Designing a minibinder against TsaE

The target is the tRNA threonylcarbamoyladenosine biosynthesis protein TsaE from unclassified Flavobacteriaceae.

Target sequence: MELIYSLNEIDSISQKISNKLENKVVTFKGPMGSGKTTMIKSICRQLGFDDNVSSPTFSIVNSYENSSNDMIFHLDLYRIEKIEELMDIGIEEYLDSGNWCFIEWPEIIDRLLNFKHTQIELSILNNFKRRIKIK

Starting binder sequence: SEKLKKKYKKYNVAYERVFNARANLRHGLRVYLKENGPGGKESKKVKKETEEEIGKAEKILIILKIILKILKILIKIHQ

Co-folded model of the target and the binder:
Amino acid sequence: MELIYSLNEIDSISQKISNKLENKVVTFKGPMGSGKTTMIKSICRQLGFDDNVSSPTFSIVNSYENSSNDMIFHLDLYRIEKIEELMDIGIEEYLDSGNWCFIEWPEIIDRLLNFKHTQIELSILNNFKRRIKIK
Amino acid sequence: SEKLKKKYKKYNVAYERVFNARANLRHGLRVYLKENGPGGKESKKVKKETEEEIGKAEKILIILKIILKILKILIKIHQ
């Protein structure tokens, strides 16, 4: 699936995306400023989750909870340089948890993703428009 | 029993929260030491205090894992 959208349409696009997600692990590729974090937050809201915990600056794991005690993990791997750093934090437990797992900057773990997962790629077309590809 | 399954889910959320906190402490310490160097007085203090907090989280995770194992067994018995 491939769509072009304006930033003011992000809630409607995220609703379409959330309805079509078939895999719990979802990767988000795209350049800085492409709107990956904003899209993830919107998808979580469309799935009925709230951010119940303030995230510290430069955290690697953020979580969203709902009233049924379900959880979404939101991982930001931007600052990771070696796979050993991720093994130290227990990355495999997040991937195997059965929870929604949304991963920004996933390139360093491409070799760990040898199972079915959804790949989302954002591109910047101009200041107001983005392209989203879903595989 | 629905009461046991609800209790299991509540403890599992507690486990996941502490697991996340430990992950963020480990990552945050690594970033801090990389940016500030590991050898100074302040960096050694930050490392010691952060490793103490990681140790507390690890102890809590052990306890929660035991509770979750017990609850899983009790749910099986009541099926």
């Amino acid at each position: 699936m491939e769509l072009i959208y304006s930033l003011n349409e992000i809630d409607s696009i995220s609703q379409k995306i959330s309805n079509k997600l078939e895999n719990k692990v979802v990767t988000f590729k795209g350049p800085m400023g492409s709107g990956k974090t904003t899209m993830i937050k919107s998808i979580c809201r469309q799935l009925g989750f709230d951010d119940n915990v303030s995230s510290p600056t430069f955290s690697i794991v953020n979580s969203y909870e709902n009233s049924s005690n379900d959880m979404i993990f939101h991982l930001d791997l931007y600052r990771i340089e070696k796979i050993e750093e991720l093994m130290d934090i227990g990355i495999e437990e997040y991937l195997d948890s059965g929870n929604w797992c949304f991963i920004e900057w996933p390139e360093i773990i491409d070799r760990l993703l040898n199972f079915k997962h959804t790949q989302i790629e954002l591109s910047i077309l101009n200041n107001f428009k983005r392209r989203i590809k879903i595989k | 029993s629905e009461k046991l399954k609800k209790k299991y889910k509540k403890y599992n959320v507690a486990y996941e929260r502490v697991f996340n906190a430990r992950a963020n402490l480990r990552h945050g310490l690594r970033v801090y030491l990389k940016e500030n160097g590991p050898g100074g007085k302040e960096s050694k203090k930050v490392k010691k205090e952060t490793e103490e907090e990681i140790g507390k989280a690890e102890k809590i995770l052990i306890i929660l894992k035991i509770i979750l194992k017990i609850l899983k067994i009790l749910i099986k018995i009541h099926q």

Nothing here was measured: all structures and outcomes come from computational prediction.

1. With p.Lys34Gln, predicted affinity falls sharply from that of the starting design, which remains the incumbent (the best design so far). Binder Lys34, on the first helix, lies against target Glu81 and forms a salt bridge with it. Neutral glutamine cannot keep that charge pair, a plausible cause, although the variant cannot be placed reliably on the target.

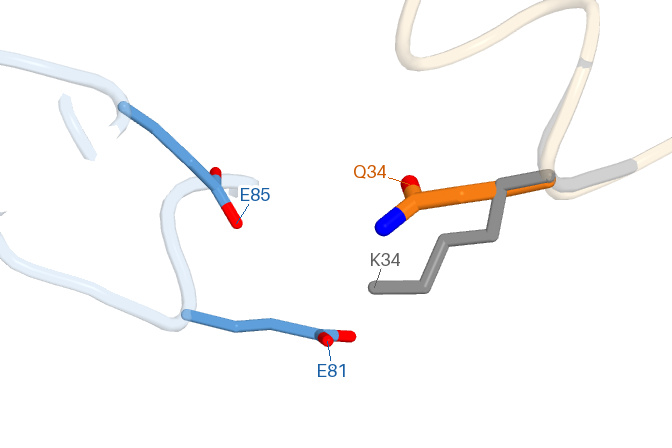
The change p.Lys34Gln is overlaid on the earlier design's pose, with the old side chain gray, the new one orange and target Glu81 and Glu85 blue. In every panel, a dashed line is a polar contact in that particular model; the text follows the consensus of the predictions, so the two can differ.

2. The p.Asn20Thr variant outperforms the incumbent in silico and replaces it. Binder Asn20 touches target Val61, Phe73 and Tyr94 and hydrogen-bonds to the tyrosine. Threonine keeps the Val61 contact and bonds to Tyr94 through both side chain and backbone. Its methyl and hydroxyl may suit a tight site that mixes nonpolar surface with a polar group.

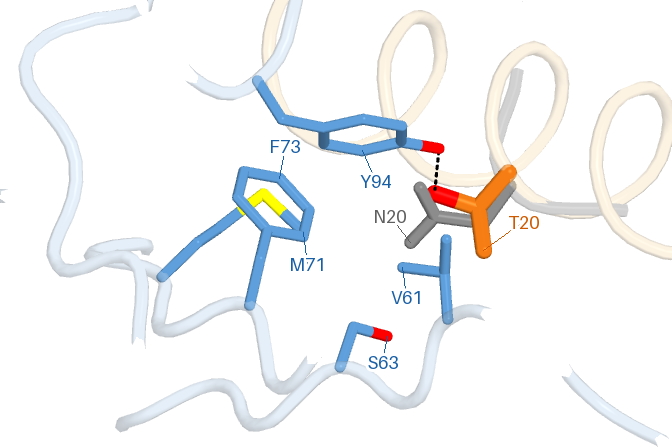
Target Val61, Ser63, Met71, Phe73 and Tyr94 surround p.Asn20Thr.

3. For p.Lys34Tyr, predicted affinity falls steeply, and lysine stays. Tyrosine has no positive charge to pair with target Glu81, and again no dependable pose emerges. Two very different neutral residues faring alike suggests that the charge matters.

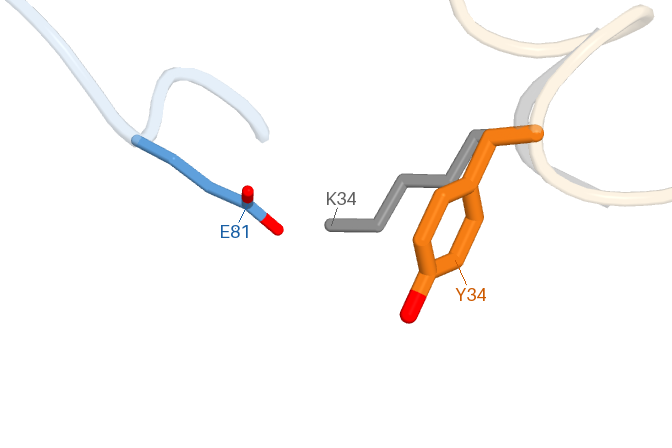
Overlaid on the earlier design's pose, p.Lys34Tyr appears with target Glu81.

4. The pair p.Ala23Gly + p.Arg30Leu underperforms in silico and is dropped. Glycine loses most of alanine's contact with target Ile89, while leucine still touches target Glu85 but gives up arginine's salt bridge to it. Either loss could be responsible, as could glycine's tendency to loosen a helix.

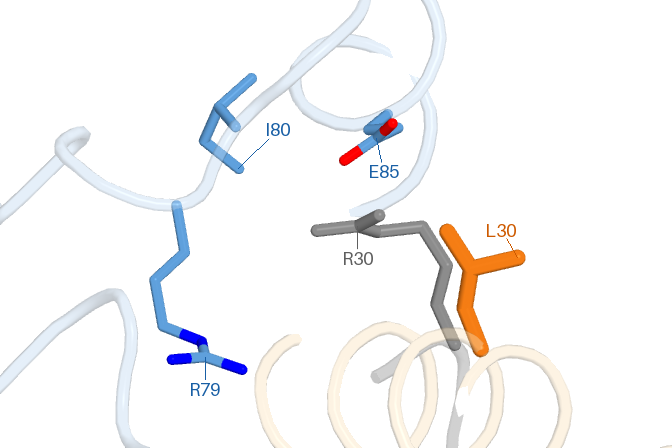
Target Arg79, Ile80 and Glu85 are drawn around p.Arg30Leu.

5. Predicted affinity falls with p.Thr20Asp, so threonine is kept. Aspartate touches target Val61, Phe73 and Tyr94 and hydrogen-bonds to Ser63 and Tyr94, but lacks threonine's backbone bond. The cost of burying a charge among largely nonpolar side chains probably outweighs the added contacts.

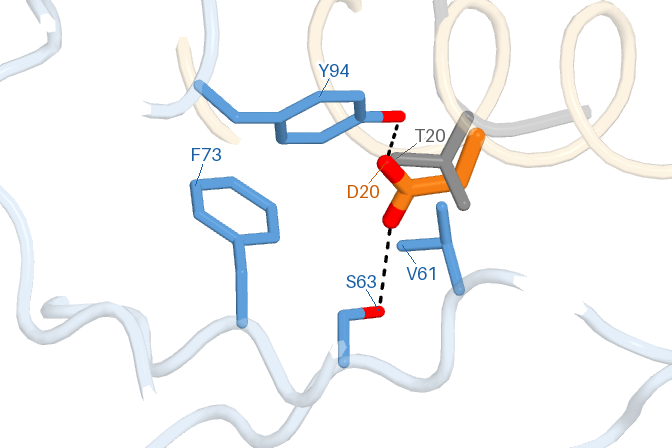
The change p.Thr20Asp is shown with target Val61, Ser63, Phe73 and Tyr94.

6. The change p.Val13Tyr leaves predicted affinity about level and is not adopted. Like valine, tyrosine rests against target Asn69 and Met71, and it adds packing and a hydrogen bond with target Glu65. The contacts do not explain why this brings no gain.

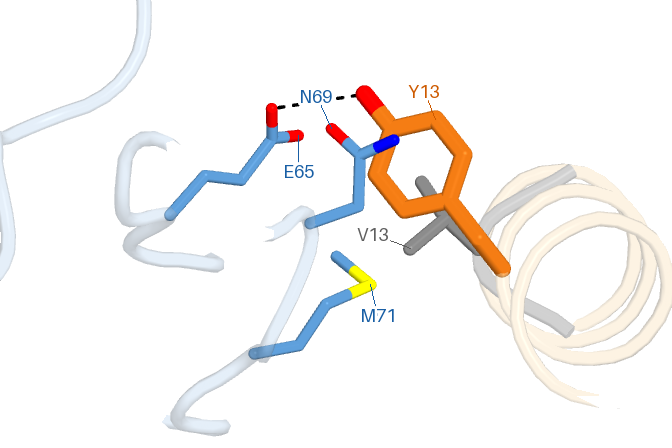
Target Glu65, Asn69 and Met71 appear beside p.Val13Tyr.

7. With p.Glu16Trp + p.Glu35Asp, predicted affinity rises, and both changes enter the incumbent. Binder Glu16 touches target Met71 and Phe73 but sits near the like charge of Glu93. Tryptophan removes that repulsion, keeps those contacts and extends across target Glu93, Tyr94 and Ser97. Binder Asp35 preserves the salt bridge to target Arg79. The contacts differ mainly at position 16, but neither change is tested alone.

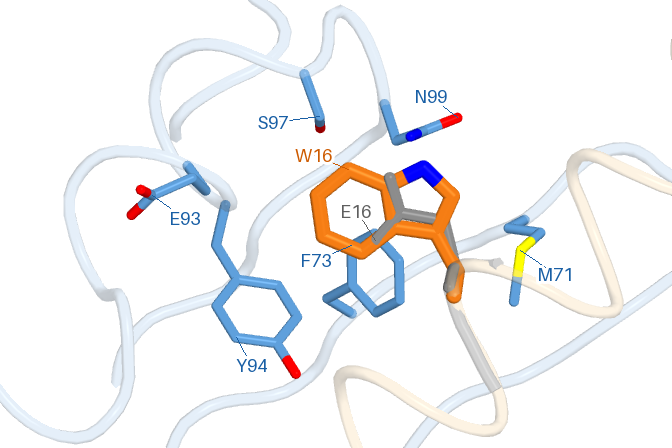
The change p.Glu16Trp is shown among target Met71, Phe73, Glu93, Tyr94, Ser97 and Asn99.

8. In silico, p.Ala23Met underperforms by a wide margin, and alanine is retained. Alanine touches only target Ile89, whereas methionine also reaches Ile60, Val61 and Tyr94. Meanwhile binder Arg30 loses its salt bridge to target Asp88, suggesting that the longer side chain crowds the site and shifts the helix.

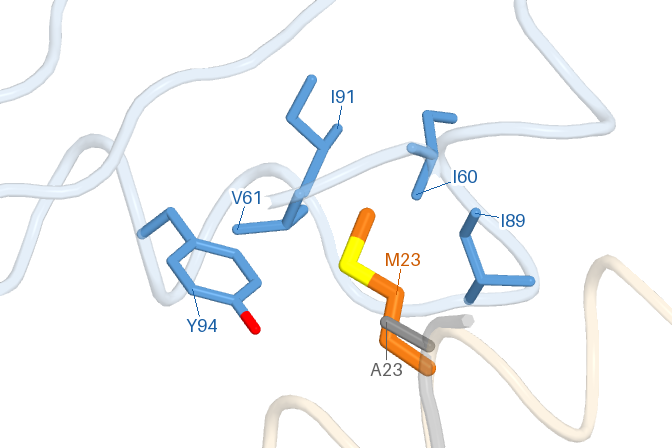
Target Ile60, Val61, Ile89, Ile91 and Tyr94 surround p.Ala23Met.

9. The p.Arg17Lys variant roughly matches the incumbent in silico and does not replace it. Both side chains form a salt bridge with target Glu65, so either long, positive residue appears to serve.

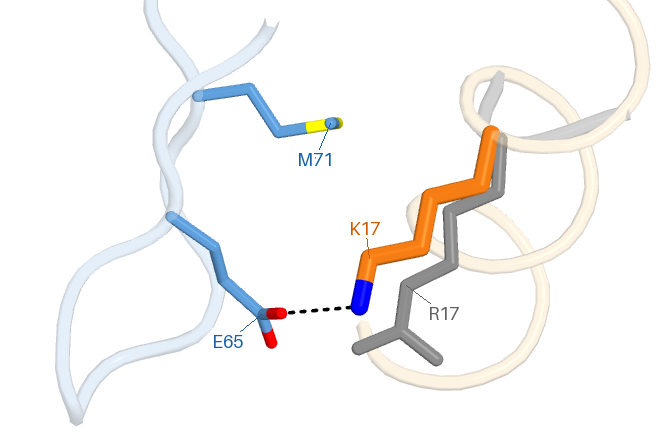
The change p.Arg17Lys appears with target Glu65 and Met71.

10. Predicted affinity hardly moves with p.Val31Leu + p.Asp35Glu, and neither is kept. Valine only grazes target Arg79, while leucine settles against both Arg79 and Phe58. Binder residue 35 loses its Arg79 salt bridge and finds no stable partner. The effects may cancel, or both may be small.

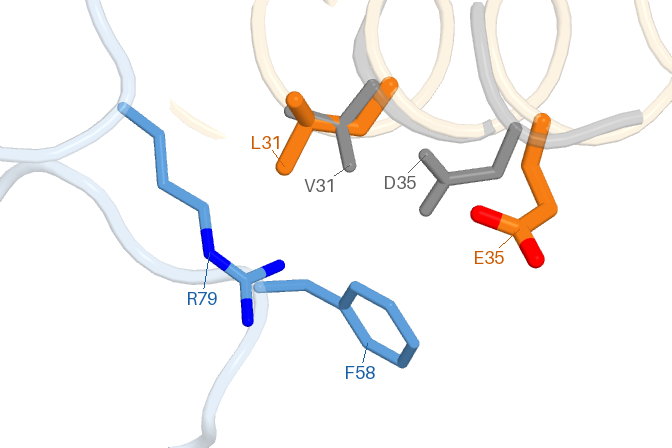
Target Phe58 and Arg79 are drawn with p.Val31Leu + p.Asp35Glu.

11. The combination p.Lys9Phe + p.Arg17Pro underperforms severely in silico and is discarded. Phenylalanine still touches target Asn69 but loses lysine's salt bridge to Asp70 and hydrogen bond to the Ser68 backbone. Proline gives up the bridge to target Glu65 and only brushes Ser63. Binder Val13 and Asp35 also lose contacts, which would fit a helix distorted by proline, though the two changes cannot be separated.

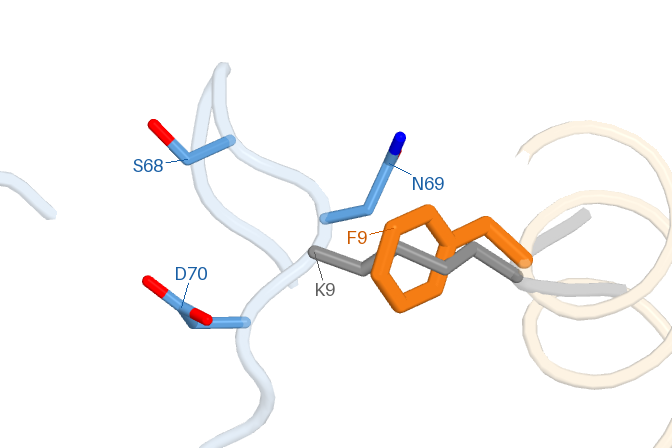
The change p.Lys9Phe is shown beside target Ser68, Asn69 and Asp70.

12. With p.Val31Ala, predicted affinity is essentially unchanged, and valine stays. Both residues make only glancing contact with target Arg79, so there seems to be little to lose by trimming this side chain.

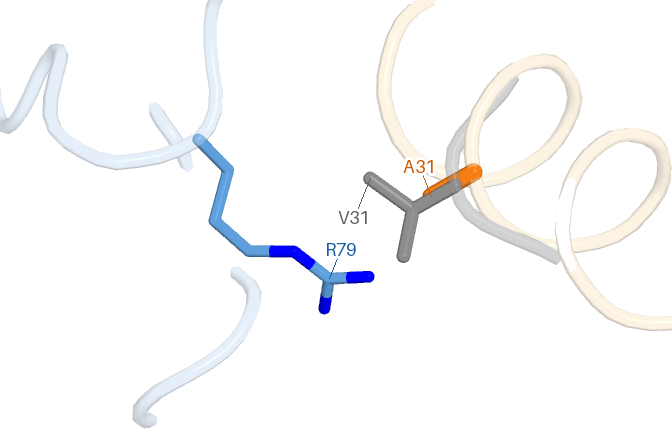
Target Arg79 appears next to p.Val31Ala.

13. The change p.His27Glu performs on a par with the incumbent in silico and is not carried forward. Glutamate leans on target Ile60 as histidine does, so the ring seems dispensable. Nearby, binder Arg30 trades its salt bridge with target Asp88 for a hydrogen bond to the backbone of target Arg79.

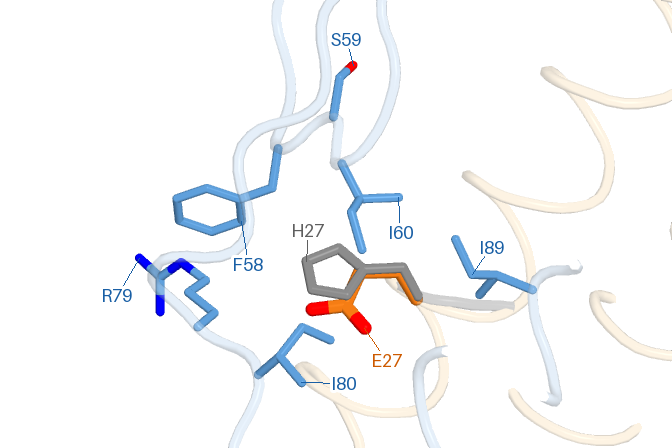
Target Phe58, Ser59, Ile60, Arg79, Ile80 and Ile89 surround p.His27Glu.

14. For p.Lys9Arg + p.Asp35Glu, predicted affinity holds about steady, and the incumbent stands. Arginine only skims target Ser68 and Asn69, without lysine's hydrogen bond or its bridge to Asp70, while binder Glu35 keeps the bridge to target Arg79. Unless the second change compensates, the bonds made by binder Lys9 appear to contribute little.

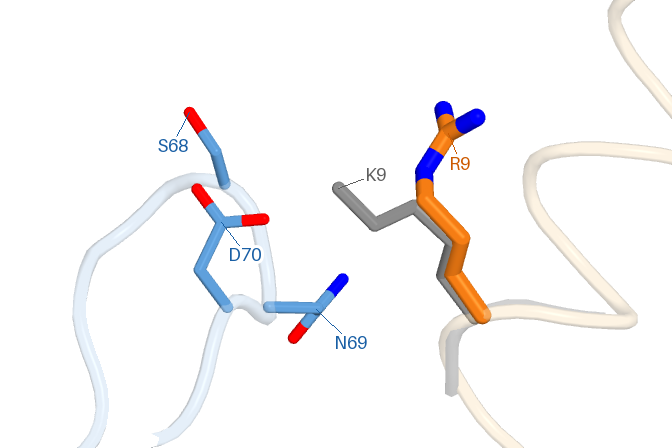
The change p.Lys9Arg is drawn with target Ser68, Asn69 and Asp70.

15. Under p.Arg17Pro + p.Thr20Val, predicted affinity falls a long way, and both are rejected. Proline again loses the salt bridge to target Glu65. Valine, close to threonine in shape but without its hydroxyl, touches target Val61, Phe73 and Tyr94 and makes no hydrogen bond to the tyrosine. Binder Arg26 also loses its bond to the backbone of target Asp88. Helix distortion, lost polar bonds or both could be the cause.

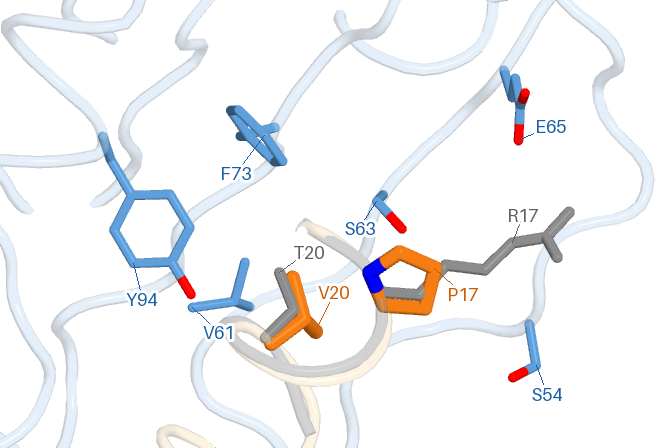
Target Ser54, Val61, Ser63, Glu65, Phe73 and Tyr94 accompany p.Arg17Pro + p.Thr20Val.

16. The p.Trp16Val + p.Val31Asp variant greatly underperforms in silico and is set aside. Valine at position 16 still meets target Met71 and Phe73 but falls short of Glu93, Tyr94 and Ser97. Binder Asp31 turns a marginal contact with target Arg79 into a salt bridge. Losing tryptophan's broad surface is a plausible explanation, but a cost from the aspartate cannot be excluded.

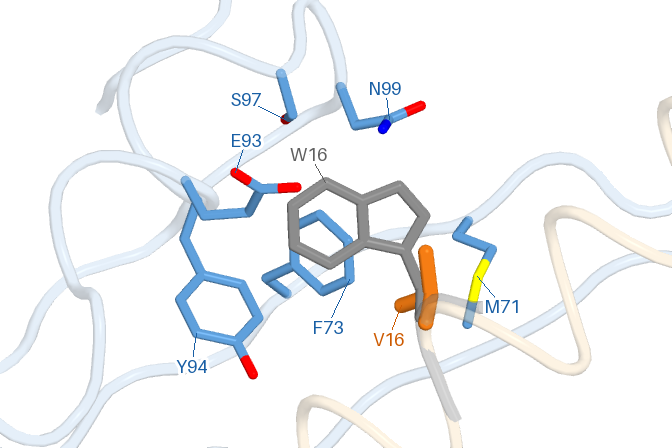
The change p.Trp16Val is shown among target Met71, Phe73, Glu93, Tyr94, Ser97 and Asn99.

17. Predicted affinity stays much the same with p.Lys34Arg, so lysine remains. Arginine keeps the packing and salt bridge with target Glu81, adding a bridge to Glu85 and a hydrogen bond to the Arg79 backbone. Set beside the glutamine and tyrosine results, this suggests that positive charge is the requirement and further bonds add little.

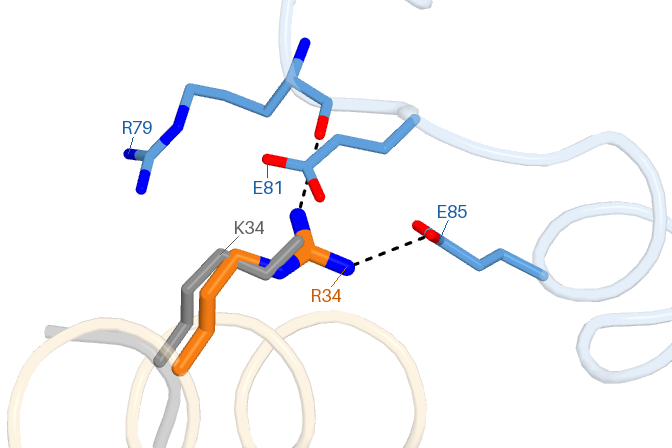
Target Arg79, Glu81 and Glu85 are drawn around p.Lys34Arg.

18. The change p.Phe19Ile underperforms in silico and is not retained. Phenylalanine lies across Gly90, Glu93 and Tyr94 of the target, whereas isoleucine reaches only Tyr94. A flat ring probably covers the surface beside the glycine better than a shorter, branched chain.

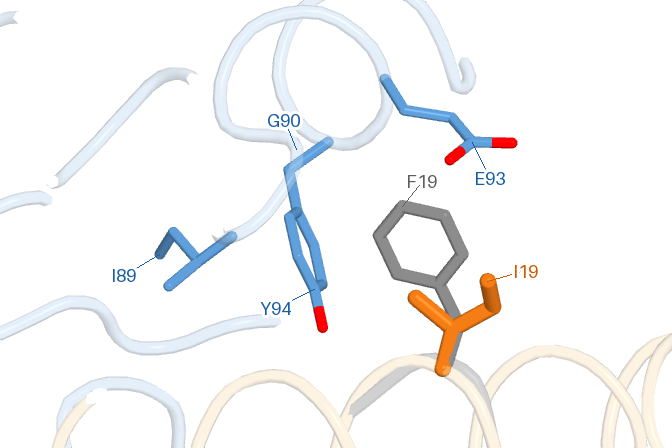
The change p.Phe19Ile appears with target Ile89, Gly90, Glu93 and Tyr94.

19. With p.Thr20Phe, predicted affinity falls sharply, leaving the incumbent in place. The ring contacts target Val61, Ser63, Met71, Phe73 and Tyr94, but threonine's hydrogen bonds to Tyr94 disappear. Binder Lys9 also parts from target Ser68 and Asn69, and binder Asn24 loses its bond to the backbone of target Ile60. The extra bulk may lever the helix out of position.

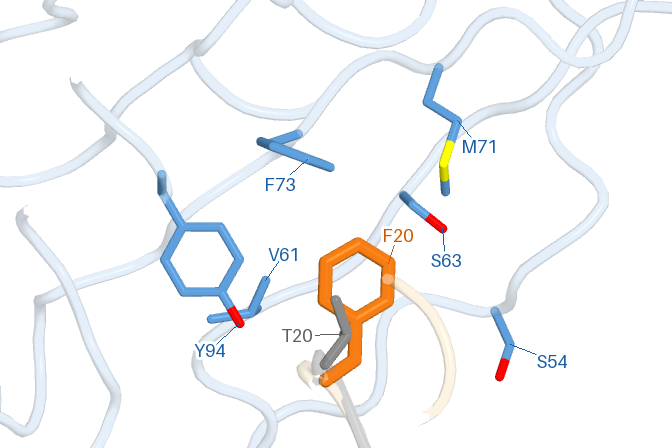
Target Ser54, Val61, Ser63, Met71, Phe73 and Tyr94 surround p.Thr20Phe.

The best design overall is variant 7, carrying p.Glu16Trp + p.Asn20Thr + p.Glu35Asp. It far outperforms the starting design in silico, and its interface is predicted with confidence.

Final binder sequence: SEKLKKKYKKYNVAYWRVFTARANLRHGLRVYLKDNGPGGKESKKVKKETEEEIGKAEKILIILKIILKILKILIKIHQ

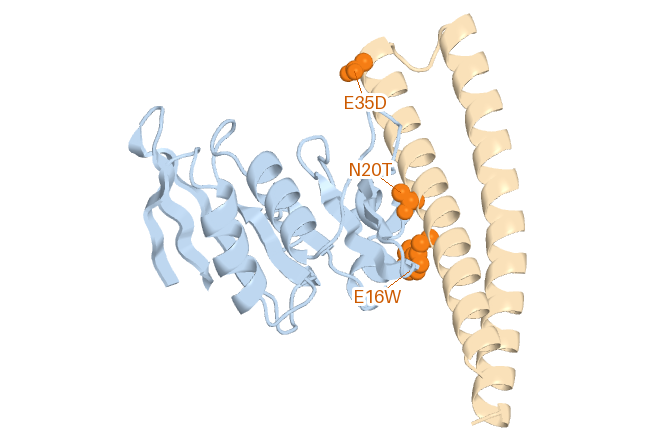
The final complex has the target in pale blue and the binder in pale orange, with the side chains from p.Glu16Trp + p.Asn20Thr + p.Glu35Asp as orange spheres.

Against TsaE, the predictions favor an unbroken binder helix with a closely fitted, largely nonpolar center and complementary charges on either side. At the center, they prefer broad aromatic residues: Phe19 over target Gly90, Glu93 and Tyr94 and, on the evidence of paired changes only, Trp16 spanning target Met71, Phe73 and Tyr94. Beside these, they favor small side chains, with neutral Thr20 hydrogen-bonding to target Tyr94 and Ala23 against target Ile89.

On the flanks, the clearest preference is for lysine or arginine at binder position 34, facing target Glu81. Either also serves at position 17, opposite target Glu65, and the best design keeps Arg30 near target Glu85 and Asp88. Binder positions 9, 13, 27, 31 and 35 tolerate at least some substitution. The predictions disfavor a neutral residue at 34, bulk at 20 or 23, negative charge at 20 and loss of the ring at 19, and both variants with proline at 17 fare very poorly. Extra contacts alone are a weak guide to predicted affinity, especially when they displace existing hydrogen bonds or salt bridges.